The target is a PemK family DNA-binding protein, possibly just one domain of it.

Target sequence: MEDQFPQGYFYARKGEDKMGRKNRPVKIRKKSLPDVTRIQPPKRMDIWYAHLRENTGTSVQEGSRPVLVISNDMANKNSDVVTVIPLTSQMKRIELPTHCIIRDLLDEDSVVLAEQITAIPKWRLHRKLCSCTDEVQVNEIERAVKVQLGLEDI

Starting binder, the first reference: GLRRQARMYRRMIAELKVEMARLLAEDIDVVKEIDEQEGAGKNTEAVKAAKKRSLELQAAYQIADKLKEANQILLEDTEDDIEDLEEAGIEDDD

In silico complex, binder last:
Amino acid sequence: MEDQFPQGYFYARKGEDKMGRKNRPVKIRKKSLPDVTRIQPPKRMDIWYAHLRENTGTSVQEGSRPVLVISNDMANKNSDVVTVIPLTSQMKRIELPTHCIIRDLLDEDSVVLAEQITAIPKWRLHRKLCSCTDEVQVNEIERAVKVQLGLEDI
Amino acid sequence: GLRRQARMYRRMIAELKVEMARLLAEDIDVVKEIDEQEGAGKNTEAVKAAKKRSLELQAAYQIADKLKEANQILLEDTEDDIEDLEEAGIEDDD
């Protein structure tokens, strides 16, 4: 298990005999400490745990669940409202062009339901779970949104 | 010493995790209360106050999470230092 020596750690510790390091410059690995005085707004492609308002008698996703933030970061910083897309772990109708599967990011594989894109007030976002940073996955999500909005053909 | 320092970071991380869970649970309850009041056409000033409280809980959660991350980073550095002392055969002063 890489106990997560990401960018802040150096090669000198991997698989080397400790005595071998005597002949090399000593490198001190440090990660930057977070700035605890600044509150970060939600960011585009973040996945947050959120509470969606109940919608009696519909298939619209409701209750506490993961949502993907799709609004641009200027709006995310400056508005009381964000645009989100709910996620579900139910693998149904995955062939729809408005659905996009997210893998290896949450505890369970999830489907982005772009047809359920909606605006919610920021206070419905409880906590950040992760961010989607893989370019291929981002492109697939964006295509599903464009299809839903009539900006791209199936 | 280093081991005492590491124990302090571990304790702080554990306490921050508990506080984060409390903040999340309270925020979920506040949001449910807002939904109930708005569905009943209730007083908008009370709803405004509850929405502000929800944002305050979320900010507190983010601060606690960042503090937890800082303690995790400091713990990792301290554990590396302990490992270096053990490999050199030097005892930690506690």

Every structure and every outcome described here is a model's prediction; none has been measured in an experiment.

Q: The first round makes two mutations in the binder's second helix, p.Ser54Gln/p.Ala70Leu. How does the pair compare with the reference?

A: It is predicted to bind more weakly, so the reference stays. In the reference, binder Ser54 hydrogen-bonds to the backbone of target Trp123, and binder Ala70 rests against target Pro34. With both side chains enlarged, the model finds no placement it trusts. Added bulk at two contact points may be the problem, but the round can't say which mutation matters more.

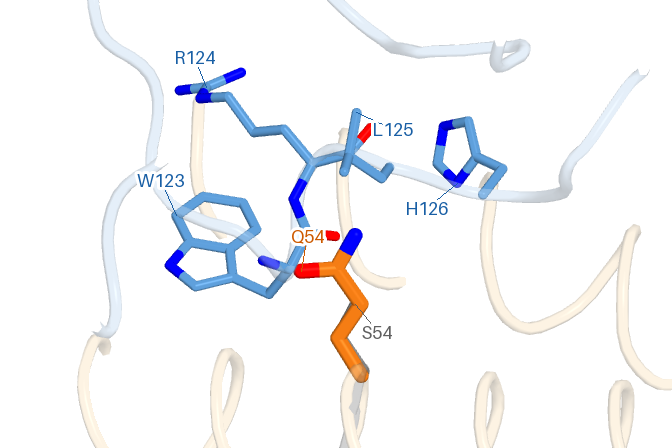
Binder p.Ser54Gln near target Trp123, Arg124, Leu125 and His126, with the old side chain gray, the new one orange and the target blue. Throughout, dashed lines are the polar contacts of just the one model drawn; the discussion ignores those that don't recur across predictions.

Q: Starting again from the same reference, what does p.Gln62Ser/p.Leu67Tyr do, also in helix 2?

A: Computed binding goes down, and neither mutation is kept. Binder Gln62 lies against target Ile39 and Gln40 and hydrogen-bonds to the backbone of Gln40; binder Leu67 covers target Val36. No reliable pose emerges for the variant. Serine is shorter than glutamine and probably reaches less of this loop, though the tyrosine could be equally responsible.

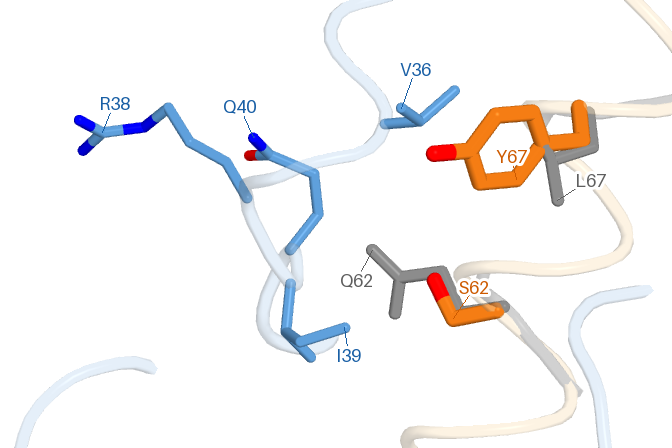
Binder p.Leu67Tyr and p.Gln62Ser beside target Val36, Arg38, Ile39 and Gln40.

Q: Next comes one mutation in each helix, p.Val31Ile/p.Glu76Phe. Better or worse?

A: This pair is predicted to weaken binding, and the reference is unchanged. Binder Val31 sits among target His51, Trp123 and His126, while binder Glu76 forms a salt bridge with target Lys31. Phenylalanine has no charge with which to keep that salt bridge, a likely cost. The predicted pose is too uncertain to show what becomes of either contact.

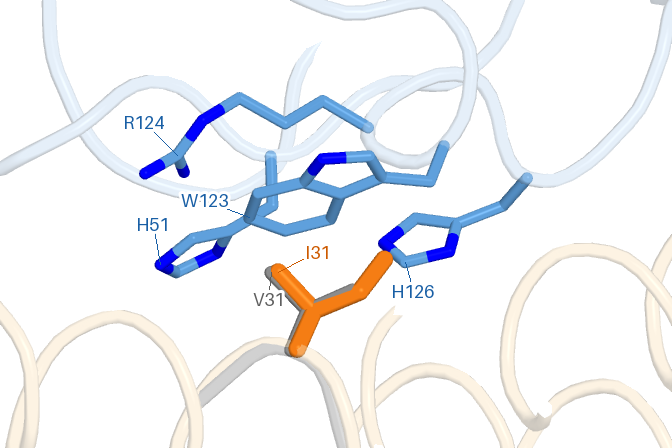
Binder p.Val31Ile near target His51, Trp123, Arg124 and His126.

Q: What if Ser54 becomes glutamine again, this time with a different partner: p.Ser54Gln/p.Glu76Asn?

A: The outcome is a predicted loss of binding, and the reference holds. The starting contacts are the ones already met: Ser54 with the backbone of target Trp123, and Glu76 with target Lys31. Asparagine is neutral, so it can't replace the salt bridge. The longer Gln54 has now appeared in two weaker pairs, which casts some doubt on it without isolating it. Once more the model gives no dependable pose.

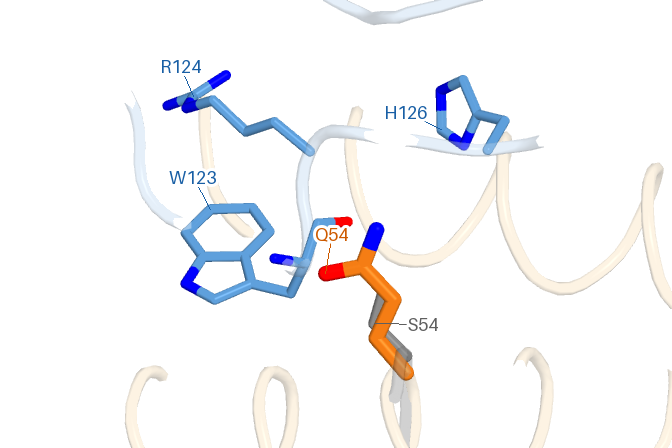
Binder p.Ser54Gln near target Trp123, Arg124 and His126.

Q: Two leucines of helix 2 change together in p.Leu55Phe/p.Leu67Lys. What is the result?

A: It is predicted to impair binding, so both leucines remain. Binder Leu55 packs against target Trp123, and binder Leu67 against target Val36. Lysine puts a charge where a greasy side chain met valine, which is a plausible reason for the loss. The effect of Phe55 can't be separated from it, and the variant's pose is unsettled.

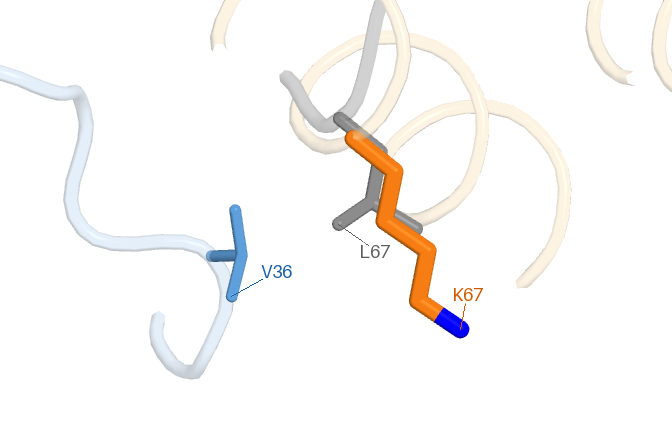
Binder p.Leu67Lys beside target Val36.

Q: The next round shrinks one helix 2 side chain and reverses the charge of another: p.Ser54Ala/p.Lys66Asp. Where does that lead?

A: This double mutant is predicted to bind far more tightly, and it becomes the new reference with both mutations carried forward. Ala54 only grazes target Trp123, and the serine's hydrogen bond is gone. Asp66 still lies against target Pro34 and Val36 but loses lysine's hydrogen bonds to the backbone of target Asp35 and Arg38. Elsewhere, binder Gln58 moves its contacts from Trp123 to target Trp48 and the backbone of Lys122, the backbone of binder Asp80 bonds to target Lys27, and the Glu76 salt bridge disappears. The contacts alone don't explain so large a gain. A negative charge may simply suit a target this rich in arginine and lysine.

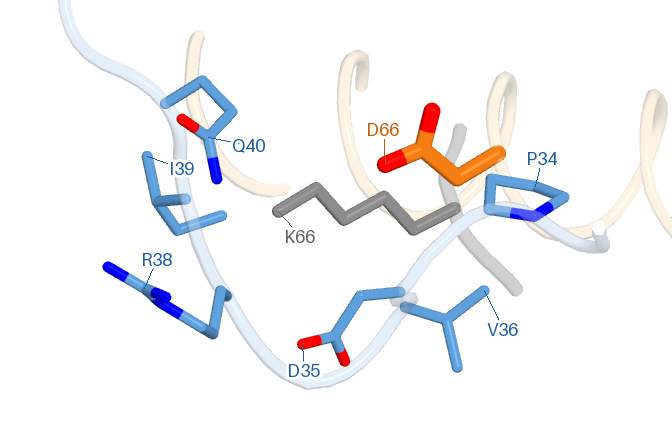
Binder p.Lys66Asp near target Pro34, Asp35, Val36, Arg38, Ile39 and Gln40.

Q: From this new reference, what follows from p.Gln62Glu/p.Asp80Trp?

A: Predicted binding weakens, and the reference stays as it is. Glu62 leaves target Ile39 and Gln40 for Trp48 and the backbone of Lys128. Trp80 packs against target Arg24 and Lys27. The whole pose shifts, and binder Ile63, Asp66 and Ile73 lose contacts with target Ile39, Val36 and Lys31 respectively. Those losses probably outweigh the new contacts, but the two mutations can't be told apart.

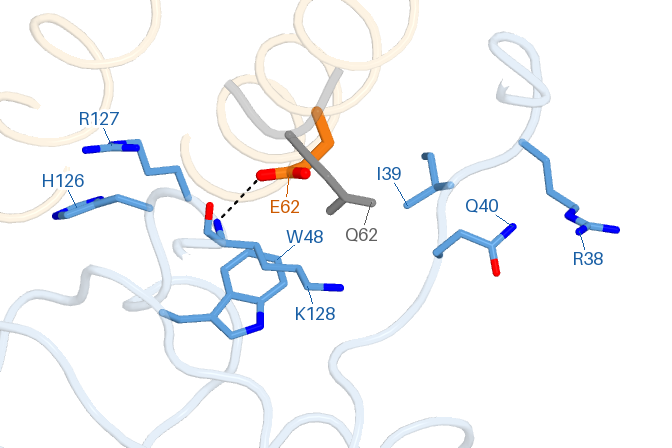
Binder p.Gln62Glu near target Arg38, Ile39, Gln40, Trp48, His126, Arg127 and Lys128.

Q: Can two larger hydrophobic side chains help, as in p.Val31Ile/p.Leu67Phe?

A: The pair is predicted to be deleterious and is dropped. That is surprising from the contacts: Ile31 keeps target His51, Trp123 and His126 and adds Arg124, while Phe67 keeps Val36 and adds Phe5. The pose shifts, however, and the listed contacts don't show why binding should suffer. More contacts don't guarantee a better prediction.

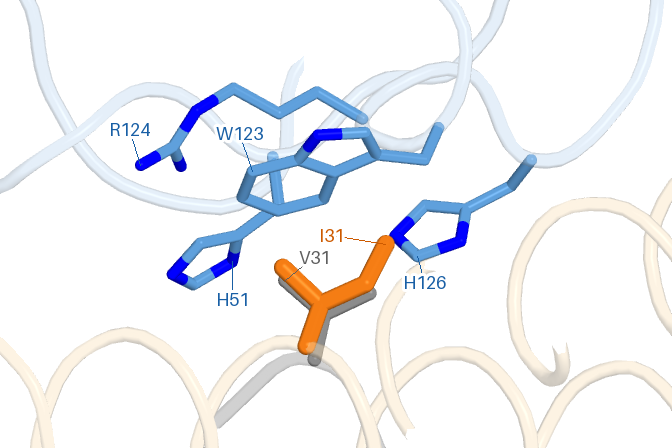
Binder p.Val31Ile near target His51, Trp123, Arg124 and His126.

Q: Now two side chains become small and polar, one in each helix: p.Asp27Ser/p.Ile63Thr. What happens?

A: Computed binding goes up, and both mutations join the reference. Ser27 keeps the hydrogen bond to target His126 that Asp27 made, though it no longer packs there. Thr63 only brushes target Val36 and Ile39, where isoleucine packed on Ile39. Binder Val31 gains contact with target Arg124, and the Asp80 backbone bond to Lys27 is lost. Evidently neither position needs its original bulk, but the contacts don't reveal the source of the gain or how the two mutations share it.

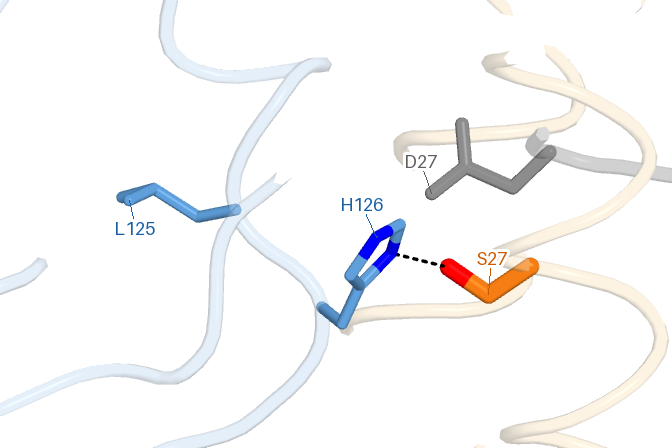
Binder p.Asp27Ser near target Leu125 and His126.

Q: With four mutations now in the reference, how does p.Gln58Glu/p.Tyr61Phe fare?

A: It is predicted to bind more weakly, leaving the reference in place. Glu58 still packs on target Trp48 but loses glutamine's hydrogen bonds to the backbone of Lys122 and Leu125. Phe61 still packs on target Arg127 but, lacking tyrosine's hydroxyl, can't make its hydrogen bond. The pose also shifts, and binder Glu38 loses its salt bridge with target Arg53. Lost polar contacts are the likeliest explanation.

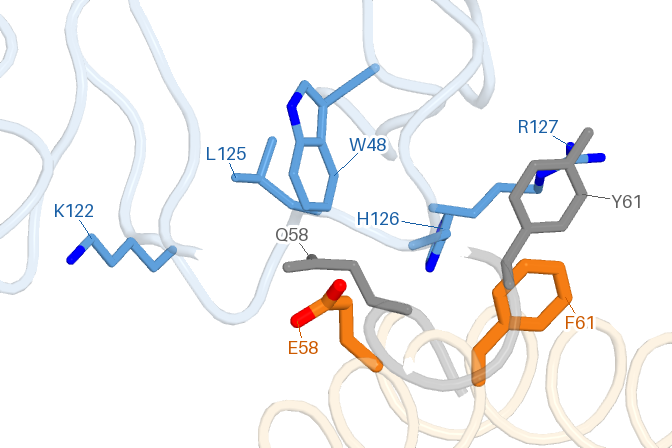
Binder p.Gln58Glu and p.Tyr61Phe near target Trp48, Lys122, Leu125, His126 and Arg127.

Q: Two aromatic residues come in with p.Asp35Trp/p.Ala70Tyr. What does the model say?

A: The pair is predicted to weaken binding severely, and the reference survives. Binder Asp35 makes salt bridges with target Arg53 and Arg124, while binder Ala70 fits against target Pro34. Tryptophan has no negative charge to offer two arginines, which probably accounts for part of the loss. The bulky Tyr70 may add to it; no trustworthy pose shows how.

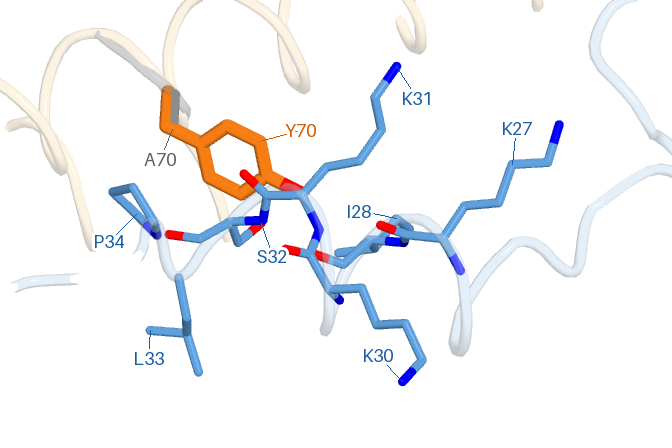
Binder p.Ala70Tyr near target Lys27, Ile28, Lys30, Lys31, Ser32, Leu33 and Pro34.

Q: What is the effect of p.Leu24Arg/p.Asp66Tyr, one mutation in each helix?

A: Computed binding goes down sharply, and neither is adopted. Binder Leu24 packs on target His126 and Arg127; Arg24 keeps only Arg127, bringing like charges together, which probably hurts. Tyr66 trades target Pro34 for Val36 and gives up the aspartate's negative charge. In the shifted pose, binder Val31 loses target Arg124 and His126, and binder Lys32 loses His51.

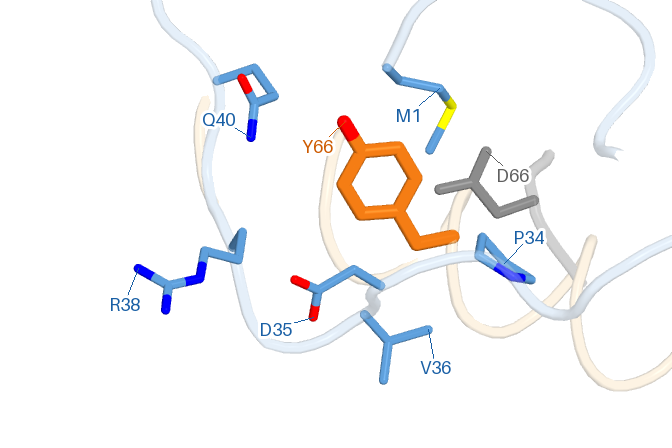
Binder p.Asp66Tyr near target Met1, Pro34, Asp35, Val36, Arg38 and Gln40.

Q: Suppose Leu24 is instead made smaller, alongside a change near the tail: p.Leu24Ala/p.Asp93Glu?

A: Binding is predicted to be weaker, so Leu24 stays. Ala24 barely reaches target His126 and loses Arg127, as expected of a much smaller side chain. Residue 93 has no steady target contact before or after, so suspicion falls on position 24, though the round doesn't prove it. Val31 also loses Arg124 and Tyr61 its hydrogen bond to Arg127, while Leu74 gains target Leu33 and the Asp80 backbone bonds to Lys27.

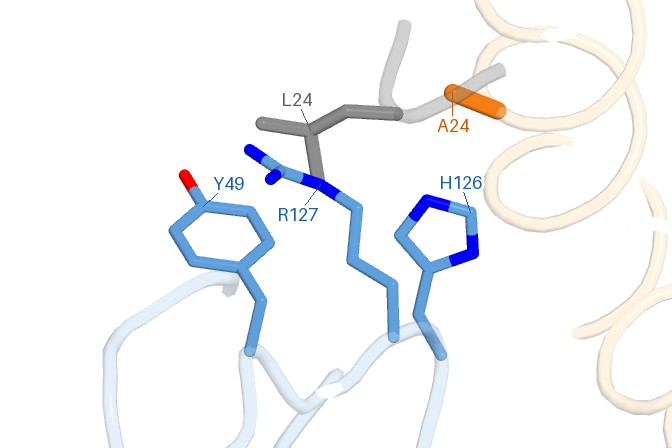
Binder p.Leu24Ala near target Tyr49, His126 and Arg127.

Q: Farther along helix 2, what does p.Asp84Tyr/p.Ala88Arg change?

A: It is predicted to be neutral, and the reference is kept. On contacts alone one might expect harm: Asp84's salt bridge with target Arg13 goes, Tyr84 only skims Arg21, and Arg88 packs on Arg21 with Arg24 also close, like charge near like. Binder Asp35 even loses its salt bridge with Arg53. The contacts don't explain the even result; this end of the interface may simply count for less.

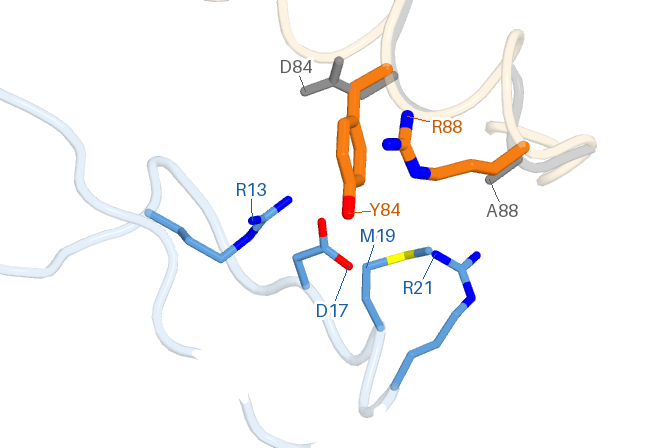
Binder p.Asp84Tyr and p.Ala88Arg near target Arg13, Asp17, Met19 and Arg21.

Q: Phenylalanine returns at position 55 in p.Leu55Phe/p.Leu74Lys. Does a new partner alter the verdict?

A: No: the pair is predicted to impair binding badly, and it is rejected. Phe55 touches the same target residues as Leu55, Lys122 and Trp123, and residue 74 has no steady contact either way. The pose shifts, but the contacts offer no clear cause. Phe55 has now been in two losing pairs, each time with a lysine replacing another leucine.

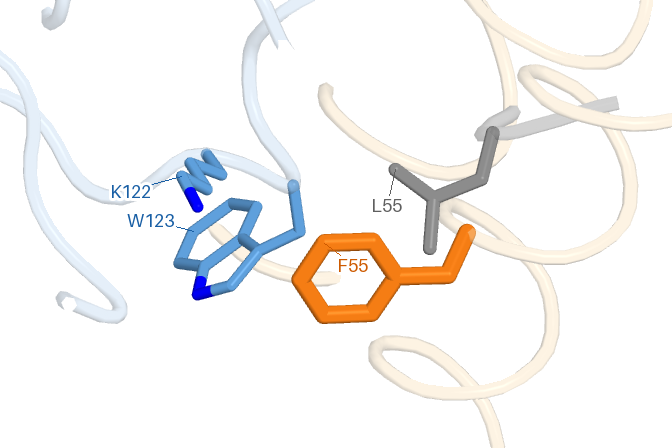
Binder p.Leu55Phe near target Lys122 and Trp123.

Q: Position 54, now alanine, takes a long charged side chain in p.Ala54Arg/p.Asp93Gln. What follows?

A: The predicted loss of binding is large, and Ala54 remains. Alanine barely meets target Trp123, and Asp93 makes no steady contact. The model can't place the variant with confidence. A long, positively charged side chain is probably a poor replacement for a tiny one here, especially against a basic target, though the change at 93 comes along with it.

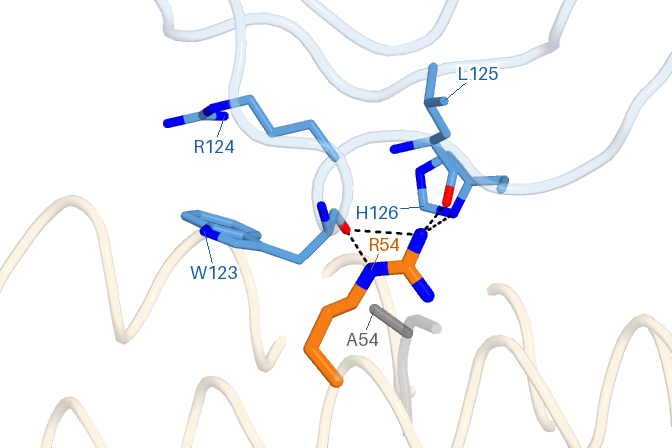
Binder p.Ala54Arg near target Trp123, Arg124, Leu125 and His126.

Q: What does p.Gln5Lys/p.Leu85Tyr do, with one mutation near the start of each chain's path and one late in helix 2?

A: Computed binding stays about level, so the reference isn't replaced. Residue 5 lacks a steady target contact before and after. Leu85 only grazes target Arg21, and Tyr85 loses even that. Binder Glu76 regains its salt bridge with target Lys31, without a visible benefit. Positions that hardly touch the target plausibly have little effect.

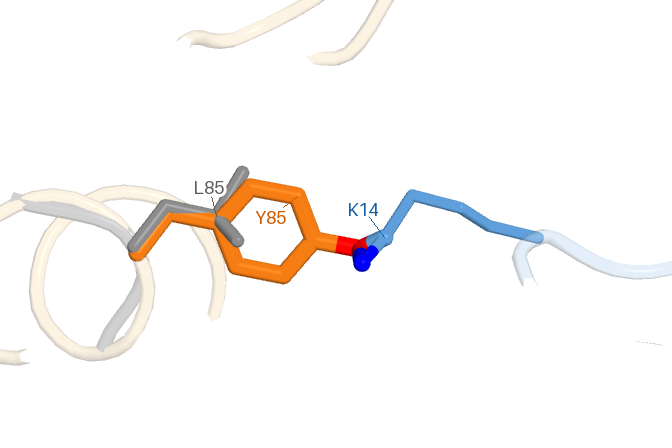
Binder p.Leu85Tyr near target Lys14.

Q: Which design is the overall best, and what do the predictions favor in a binder for this target?

A: The best is the reference carrying p.Asp27Ser/p.Ser54Ala/p.Ile63Thr/p.Lys66Asp, predicted to bind far more tightly than the starting binder.

Final sequence: GLRRQARMYRRMIAELKVEMARLLAESIDVVKEIDEQEGAGKNTEAVKAAKKRALELQAAYQTADDLKEANQILLEDTEDDIEDLEEAGIEDDD

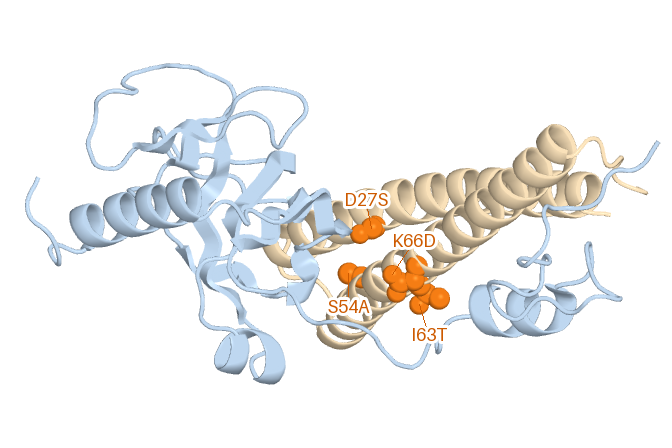
The whole final complex, target pale blue and binder pale orange, with side chains that differ from the start as orange spheres.

The predictions favor a greasy patch on helix 1, where Leu24, Ile28, Val31 and Ile34 meet target His51, Trp123, His126 and Arg127. Leucine at 24 outdoes alanine and arginine, and valine at 31 outdoes isoleucine, always in paired changes. Nearby, acidic Asp35 and Glu38 answer target Arg53 and Arg124; losing Asp35 accompanies a large drop, while Glu38 is never mutated. Ser27 suffices for His126.

On helix 2, the predictions favor a small residue at 54, leucine at 55, and polar Gln58, Tyr61 and Gln62, which hydrogen-bond to the target. Alanine at 70 suits Pro34 better than leucine or tyrosine, and aspartate at 66 belongs to the best design. Leucine at 67 does better than tyrosine, lysine or phenylalanine. Changes at 84, 85 and 88 look tolerable.

What to avoid is bulk at 54 and 70, added positive charge near the target's arginines at the core, and loss of the acidic or hydrogen-bonding side chains there. Because mutations came in pairs, each of these lessons is a well-supported suspicion rather than an isolated effect.